# Nanobody mutations at the surface of a PadR family regulator

The target was a PadR family transcriptional regulator from a Candidatus Bathyarchaeota archaeon, possibly a single domain of the full protein. The binder was a nanobody (VHH).

Target sequence: MKPELKPTVQERSLKAFLDLAILCALTDHPMTGYEINRLFLKKHRIFIGPSTIYSKLTSMERKGWIECIRNKAGRVYGLTEKGRKIAAKMADITREIQGFIRIMLKCRD

Starting nanobody: QVQLQESGGGLVQAGGSLRLSCAASGRTFSLKAMGWFRQAPGKEREFVATIFLKGGYTYYTDSVKGRFTISRDNAKNTVYLQMNSLKPDDTAVYYCAAGPITYAGAPKPRWYDYWGQGTQVTVSS

Computed backbone of the complex, before any changes:
């Protein structure tokens, strides 16, 4: 029996906020895209396709949030000072997201 | 709260090797990066090498790549700088630095909260 492929609410949410989730993952130490995906699998039981991870990493690098350190392990990413400042605001960002989602999904009245 | 102690400096002829050590003590559980800076007479302190304590990734300034290797001993909170193929231009006071935050990009002294007293490395022709 093949498992159902429909995404869960958790998987859809991780994908929707993937840039923020990657910022949080990188606050502790630099990682490759592979290590980031392994962290999401271990912590959240969610697999994100490699192309999706690397596309997001590319866009975050262009925004100046992360930078490639370039190491023998391949492309290793860490937070820039700009990325660290955004990560420091994560509690406020989370509250804004929660507030908006409650309004957006309020079906009665 | 964190104390850093360098050792291993000295006088060596060009082409020779030295190994610097930096032992961290105190509240070391908060440290996430350790590295080495150096300062030659009349010059500004410049970055040499760093290691990220989780993941073990390393980063070097271009002038020491292939000659210097930074490493660590997790059990002792000690970081080493193996310096091979030394040149007179490597003559400087070498400072150990450590901090609780990791950053990408060219390392800056202000990213590191704790500093050692320095150890002299002199490379003669």
């Amino acid at each position: 029996m093949k498992p159902e492929l429909k995404p869960t609410v958790q998987e859809r949410s991780l994908k929707a906020f993937l840039d923020l989730a990657i910022l949080c993952a990188l606050t502790d130490h630099p990682m490759t895209g592979y290590e980031i995906n392994r962290l999401f699998l271990k912590k959240h039981r969610i697999f994100i396709g490699p192309s999706t991870i690397y596309s997001k990493l590319t866009s975050m690098e262009r925004k100046g949030w992360i930078e490639c350190i370039r190491n023998k392990a391949g492309r290793v990413y860490g937070l820039t000072e700009k990325g660290r400042k955004i990560a420091a605001k994560m509690a406020d960002i989370t509250r804004e997201i929660q507030g908006f989602i409650r309004i957006m999904l309020k079906c009665r009245d | 709260q964190v104390q850093l102690q360098e050792s291993g400096g000295g006088l060596v002829q060009a082409g020779g090797s030295l190994r610097l050590s930096c032992a961290a003590s105190g509240r070391t559980f908060s440290l996430k990066a350790m590295g080495w800076f150096r300062q030659a007479p009349g010059k500004e302190r410049e970055f040499v090498a760093t290691i990220f304590l989780k993941g073990g990734y390393t980063y070097y300034t271009d002038s020491v790549k292939g000659r210097f290797t930074i490493s660590r001993d997790n059990a002792k909170n000690t970081v080493y700088l193996q310096m091979n193929s030394l040149k007179p231009d490597d003559t400087a006071v070498y400072y150990c630095a450590a901090g609780p935050i990791t950053y990408a990009g060219a390392p800056k002294p202000r990213w590191y909260d704790y500093w050692g007293q320095g150890t002299q490395v002199t490379v003669s022709s």

The site on the target comprised a helix end and loop from L26 to P30, strand residues including E67, I69, V76, G78 and L79, and the stretch from T80 into the helix bearing E81 and R84. Numbering runs sequentially along each chain, without an antibody scheme.

All structures, and the effect of every mutation, were predicted by computer rather than measured. Each design was compared with the parent sequence, meaning the best one found up to that point.

## CDR3 beside the R84 helix

Mutating I to R at position 101 improved predicted binding. Both side chains lay against the target's R84, so the contacts did not explain the gain. The arginine was carried forward.

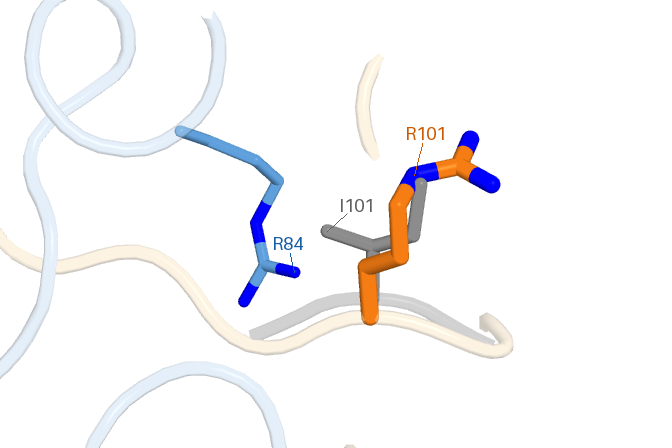
The I to R mutation at position 101 beside target R84, with the old side chain in gray, the new one in orange and the target's residues in blue. The close-ups each come from a single predicted structure, whose polar contacts are dashed; the description keeps to bonds found in a majority of the models.

With T changed to Y at position 102, the design outperformed the parent sequence in silico. Threonine had touched the target's P30 and hydrogen-bonded to R84 through both side chain and backbone. Tyrosine kept the backbone bond, rested against D28, H29, P30 and G78, and hydrogen-bonded to the backbone of L26 and L79. A ring long enough to deliver its hydroxyl to those groups probably outweighed the losses, which included the bond from the binder's Y57 to target E35. The tyrosine was retained.

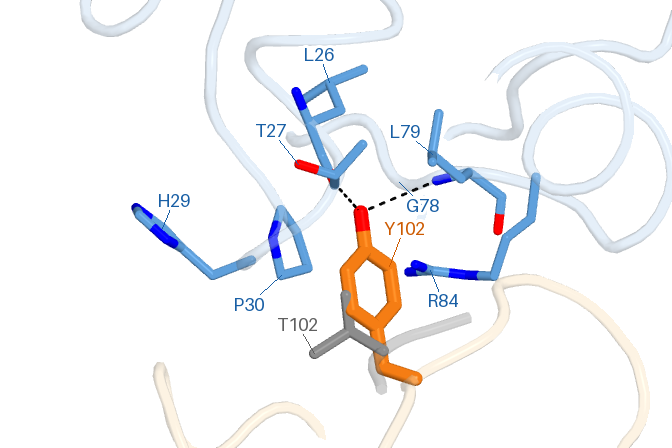
The T to Y mutation at position 102, with target L26, H29, P30, G78, L79 and R84.

## CDR3 and CDR2 along the strands

Replacing G with E at position 105 left predicted binding essentially unchanged. Glycine had only grazed the target's E67, whereas glutamate met T80 and hydrogen-bonded to the backbone of E81. The new contacts brought no evident benefit, and glycine stayed.

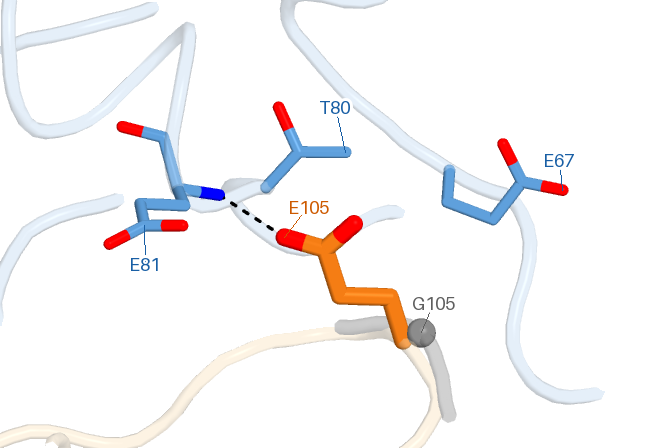
The G to E mutation at position 105, with target E67, T80 and E81.

The mutation of A to S at position 104 was expected to hurt, and was not kept. Alanine had fitted against the target's I69 and G78 while its backbone paired with that of L79. Serine preserved the pairing and added a hydrogen bond to the L79 backbone, but lost I69. A hydroxyl may have suited this close, partly nonpolar spot less well than a methyl group.

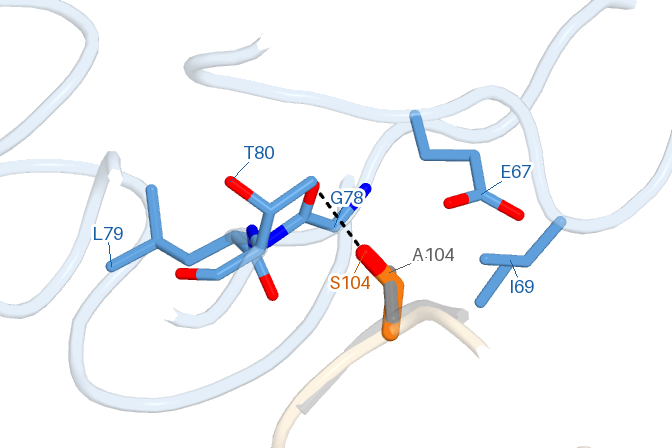
The A to S mutation at position 104, with target I69, G78 and L79.

In CDR2, changing Y to L at position 59 made no appreciable difference in silico. The tyrosine had no consistent contact in the parent sequence, and leucine reached the target's I69. This hydrophobic contact apparently mattered little, so the parent sequence stood.

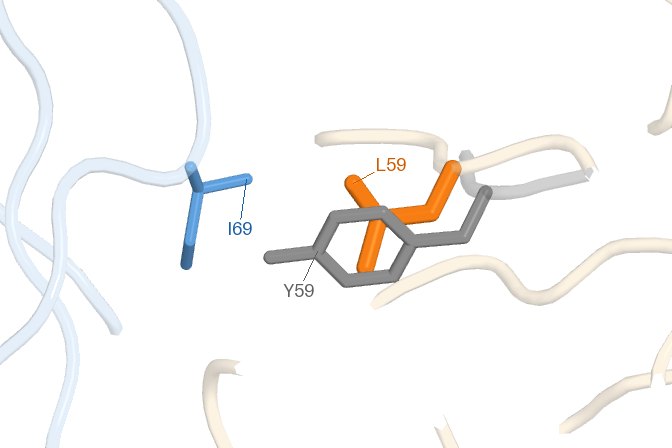
The Y to L mutation at position 59, with target I69.

A design with A changed to W at position 104 underperformed in silico and was discarded. Tryptophan kept alanine's contacts, spread onto the target's P30, E67, V76 and Y77, and hydrogen-bonded to the backbone of E67 and V76. Elsewhere, the binder's Y57 and T58 found new partners, while its K32 lost packing against D28 and its F52 left I69. The bulky ring seems to have rearranged the interface, adding contacts without improving the fit.

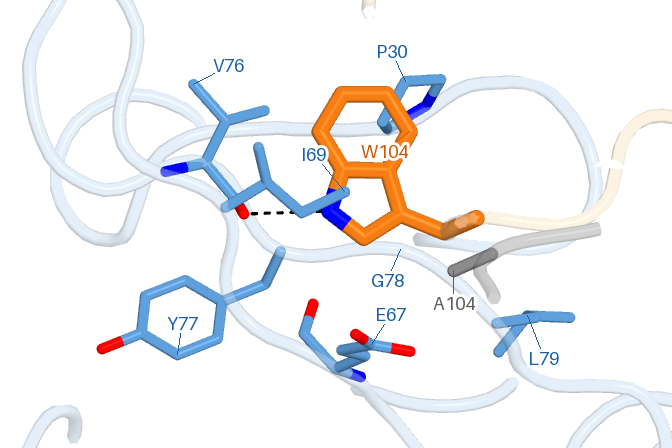
The A to W mutation at position 104, with target P30, E67, I69, V76, Y77, G78 and L79.

## Around P30 and neighbouring I69

Changing Y to N at position 102 greatly reduced predicted binding. Asparagine hydrogen-bonded to the target's R84 but gave up the ring's contacts and the bonds to L26 and L79, probably because it was too short. The salt bridge from the binder's K32 to D28 also disappeared, as did the contact between R101 and target R84. Tyrosine remained.

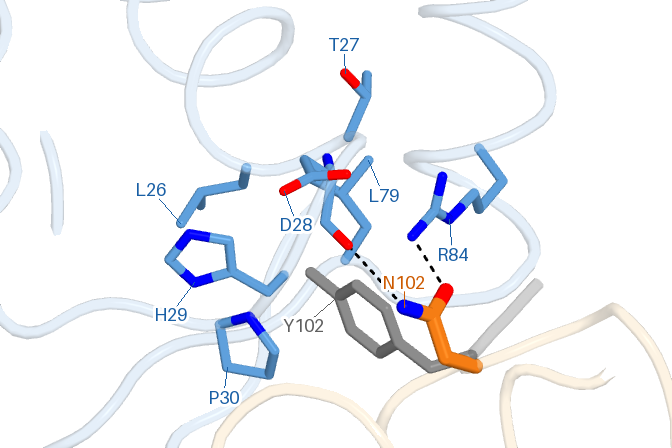
The Y to N mutation at position 102, with target L26, D28, H29, P30, L79 and R84.

Predicted binding held level when Y was changed to M at position 59. Like leucine, methionine touched the target's I69 where tyrosine had made no lasting contact, suggesting again that this position was peripheral. It was not adopted.

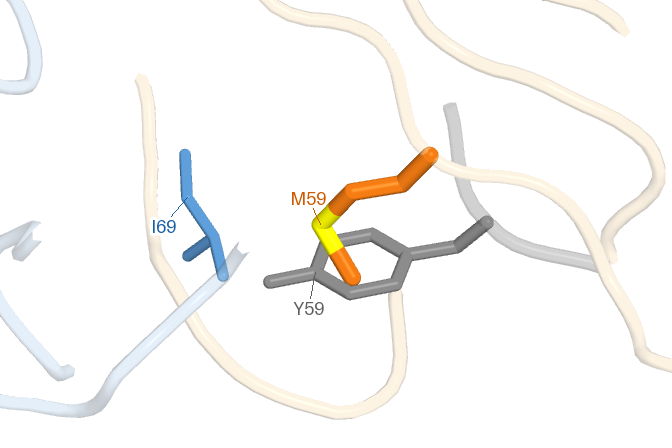
The Y to M mutation at position 59, with target I69.

The mutation of Y to W at position 102 made the nanobody far less likely to bind, by the model, and was rejected. Tryptophan kept the backbone bond to the target's R84 and lay against P30 and I69, but lost D28, H29, G78 and the bonds to L26 and L79. Aromatic character alone appeared insufficient, since the wider indole has no hydroxyl at its tip.

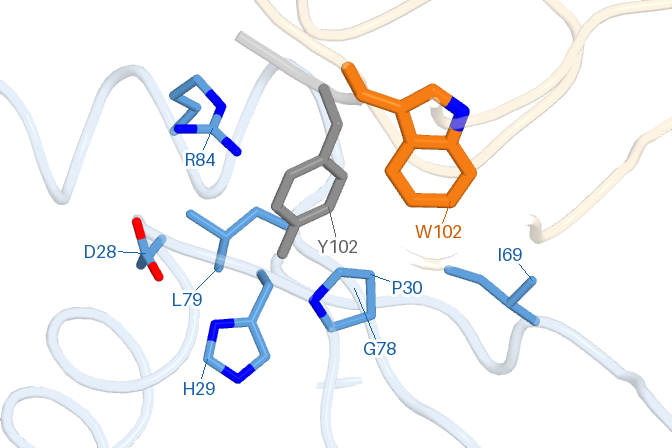
The Y to W mutation at position 102, with target H29, P30, I69, G78, L79 and R84.

Substituting Y with R at position 102 also reduced predicted binding sharply. The model could not place this nanobody reliably, so no new contacts could be assigned. A flexible, charged chain was plausibly a poor replacement for a rigid ring bonded to the target's backbone, and the parent sequence was kept.

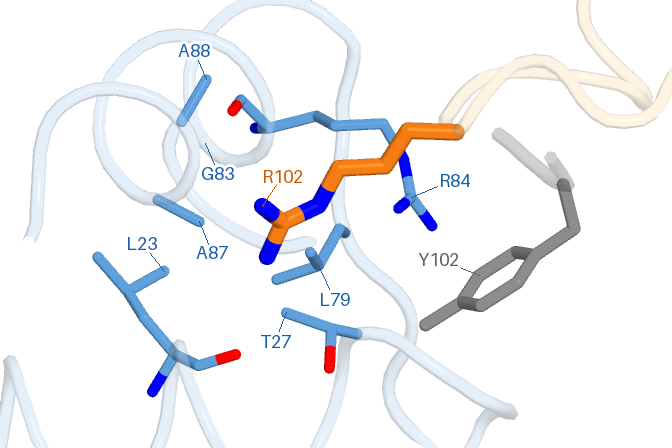
The Y to R mutation at position 102, laid onto the parent sequence's pose, with target L23, T27, L79 and R84.

## CDR3 near E67

The design carrying G to R at position 105 underperformed in silico and was set aside. Despite its complementary charge, arginine only brushed the target's E67, as glycine had. The binder's Y57 regained its hydrogen bond to E35, but W111 lost its bond to E81, which may have contributed to the decline.

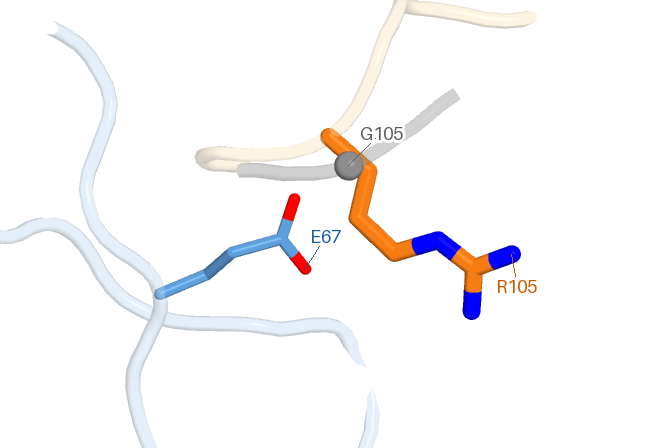
The G to R mutation at position 105, with target E67.

Changing G to H at position 105 was expected to hurt severely. Histidine turned glycine's marginal contact with the target's E67 into a hydrogen bond and also leaned on T80. These contacts did not account for the result, particularly as glutamate had been tolerated here. Glycine was again retained.

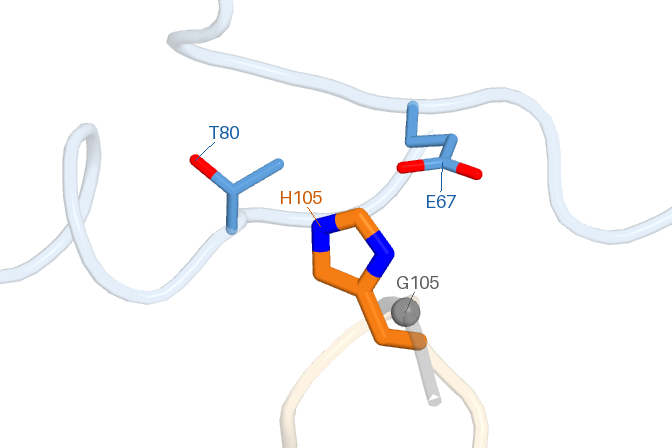
The G to H mutation at position 105, with target E67 and T80.

## CDR2 over P30 and the strands

With Y mutated to Q at position 57, the nanobody was about as likely to bind, by the model. Tyrosine had covered the target's P30 and V76, while glutamine touched P30 and I69. An aromatic ring seemed dispensable here, but the exchange offered no advantage and was not carried forward.

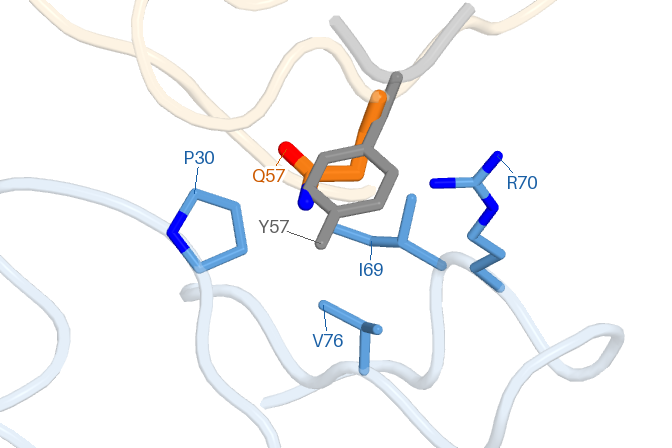
The Y to Q mutation at position 57, with target P30, I69 and V76.

Mutating F to I at position 52 improved predicted binding. Phenylalanine had contacted the target's P30 and I69, and isoleucine kept only P30. The binder's A104 also lost touch with I69. Lost contacts do not readily explain a gain, although the smaller side chain may have eased crowding near P30. Isoleucine entered the parent sequence.

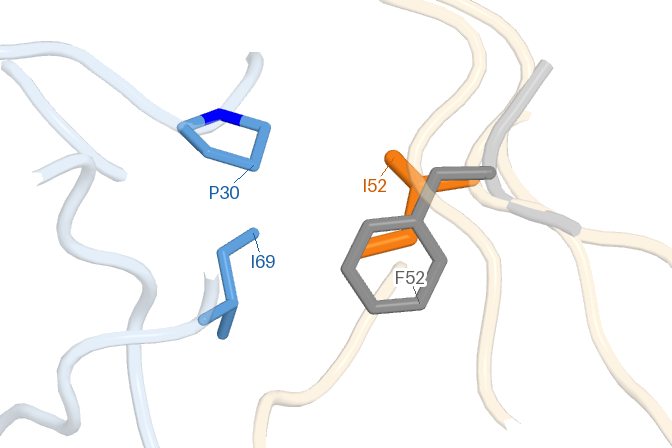
The F to I mutation at position 52, with target P30 and I69.

The mutation of Y to W at position 57 reduced predicted binding and was dropped. In the new parent sequence, tyrosine lay across the target's P30, I69, R70 and V76. Tryptophan met the same residues, and the binder's A104 returned to I69. The contacts gave no clear cause, though the extra bulk may have been awkward where the smaller glutamine had been accepted.

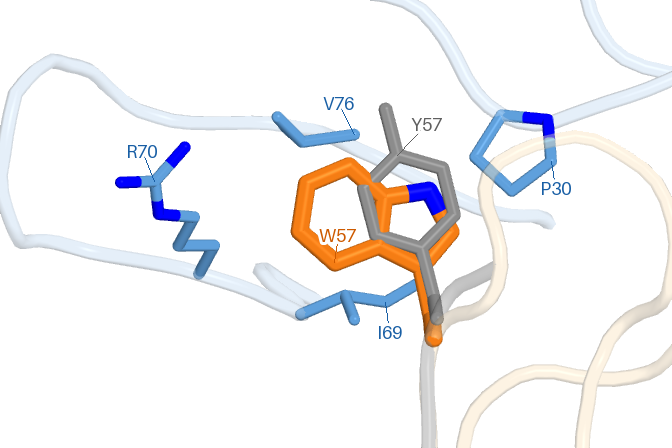
The Y to W mutation at position 57, with target P30, I69, R70 and V76.

## CDR3 on either side of L79

Reverting Y to T at position 102 gave a design that underperformed the parent sequence by a wide margin in silico. Threonine hydrogen-bonded to the target's R84 but reached neither the surface formed by L26, D28, H29, P30 and G78 nor the backbone of L79. Tyrosine's combination of length, ring and hydroxyl again appeared decisive, and it was kept.

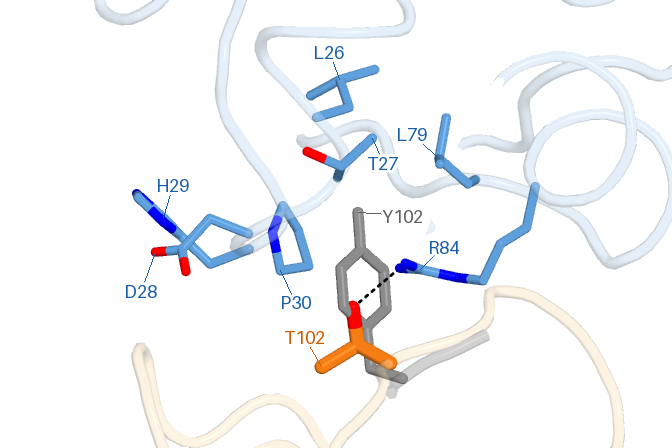
The Y to T mutation at position 102, with target L26, D28, H29, P30, L79 and R84.

Tested with I52 now present, G to E at position 105 once more left predicted binding about the same. Glutamate replaced the faint contact with the target's E67 by touching T80 and bonding to the E81 backbone, and the binder's A104 recovered I69. With no evident gain, glycine stayed.

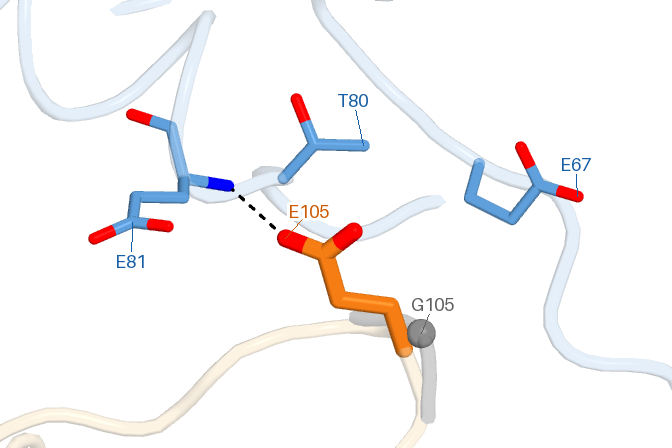
The G to E mutation at position 105, with target E67, T80 and E81.

## The interface as a whole

The best design combined I to R at position 101, T to Y at position 102 and F to I at position 52. It far outperformed the starting nanobody in silico, and its interface was predicted with confidence.

Final nanobody: QVQLQESGGGLVQAGGSLRLSCAASGRTFSLKAMGWFRQAPGKEREFVATIILKGGYTYYTDSVKGRFTISRDNAKNTVYLQMNSLKPDDTAVYYCAAGPRYYAGAPKPRWYDYWGQGTQVTVSS

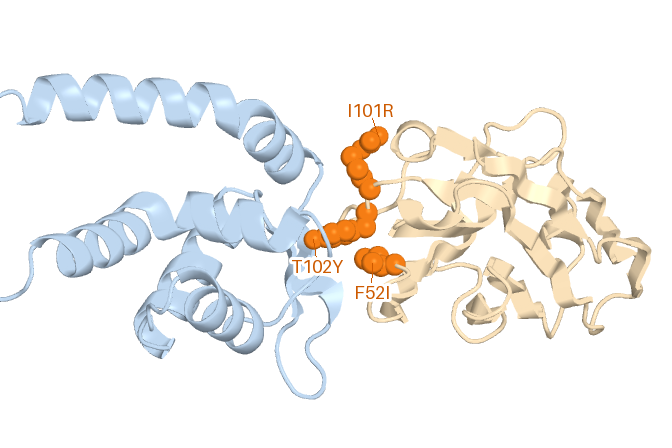
The final complex, with the target in pale blue, the binder in pale orange and the side chains that differ from the start as orange spheres.

Above all, the predictions favored tyrosine at binder position 102, with its ring against the target's D28 to P30 loop and G78 and its hydroxyl reaching the backbone of L26 and L79. They also favored alanine at 104, backbone-paired with L79, arginine over isoleucine at 101 beside R84, and isoleucine over phenylalanine at 52 against P30.

Other binder residues contributed contacts but were never varied: K32 formed a salt bridge with D28, K54 touched H29, Y103 lay against E81 and R84, and R110 and W111 bonded to E81. Position 57 accepted tyrosine or glutamine, 59 accepted tyrosine, leucine or methionine, and 105 accepted glycine or glutamate.

The predictions argued against asparagine, threonine, tryptophan or arginine at 102, serine or tryptophan at 104, arginine or histidine at 105, and tryptophan at 57. On this surface they favored a precise fit around P30 and L79 over added bulk or additional contacts.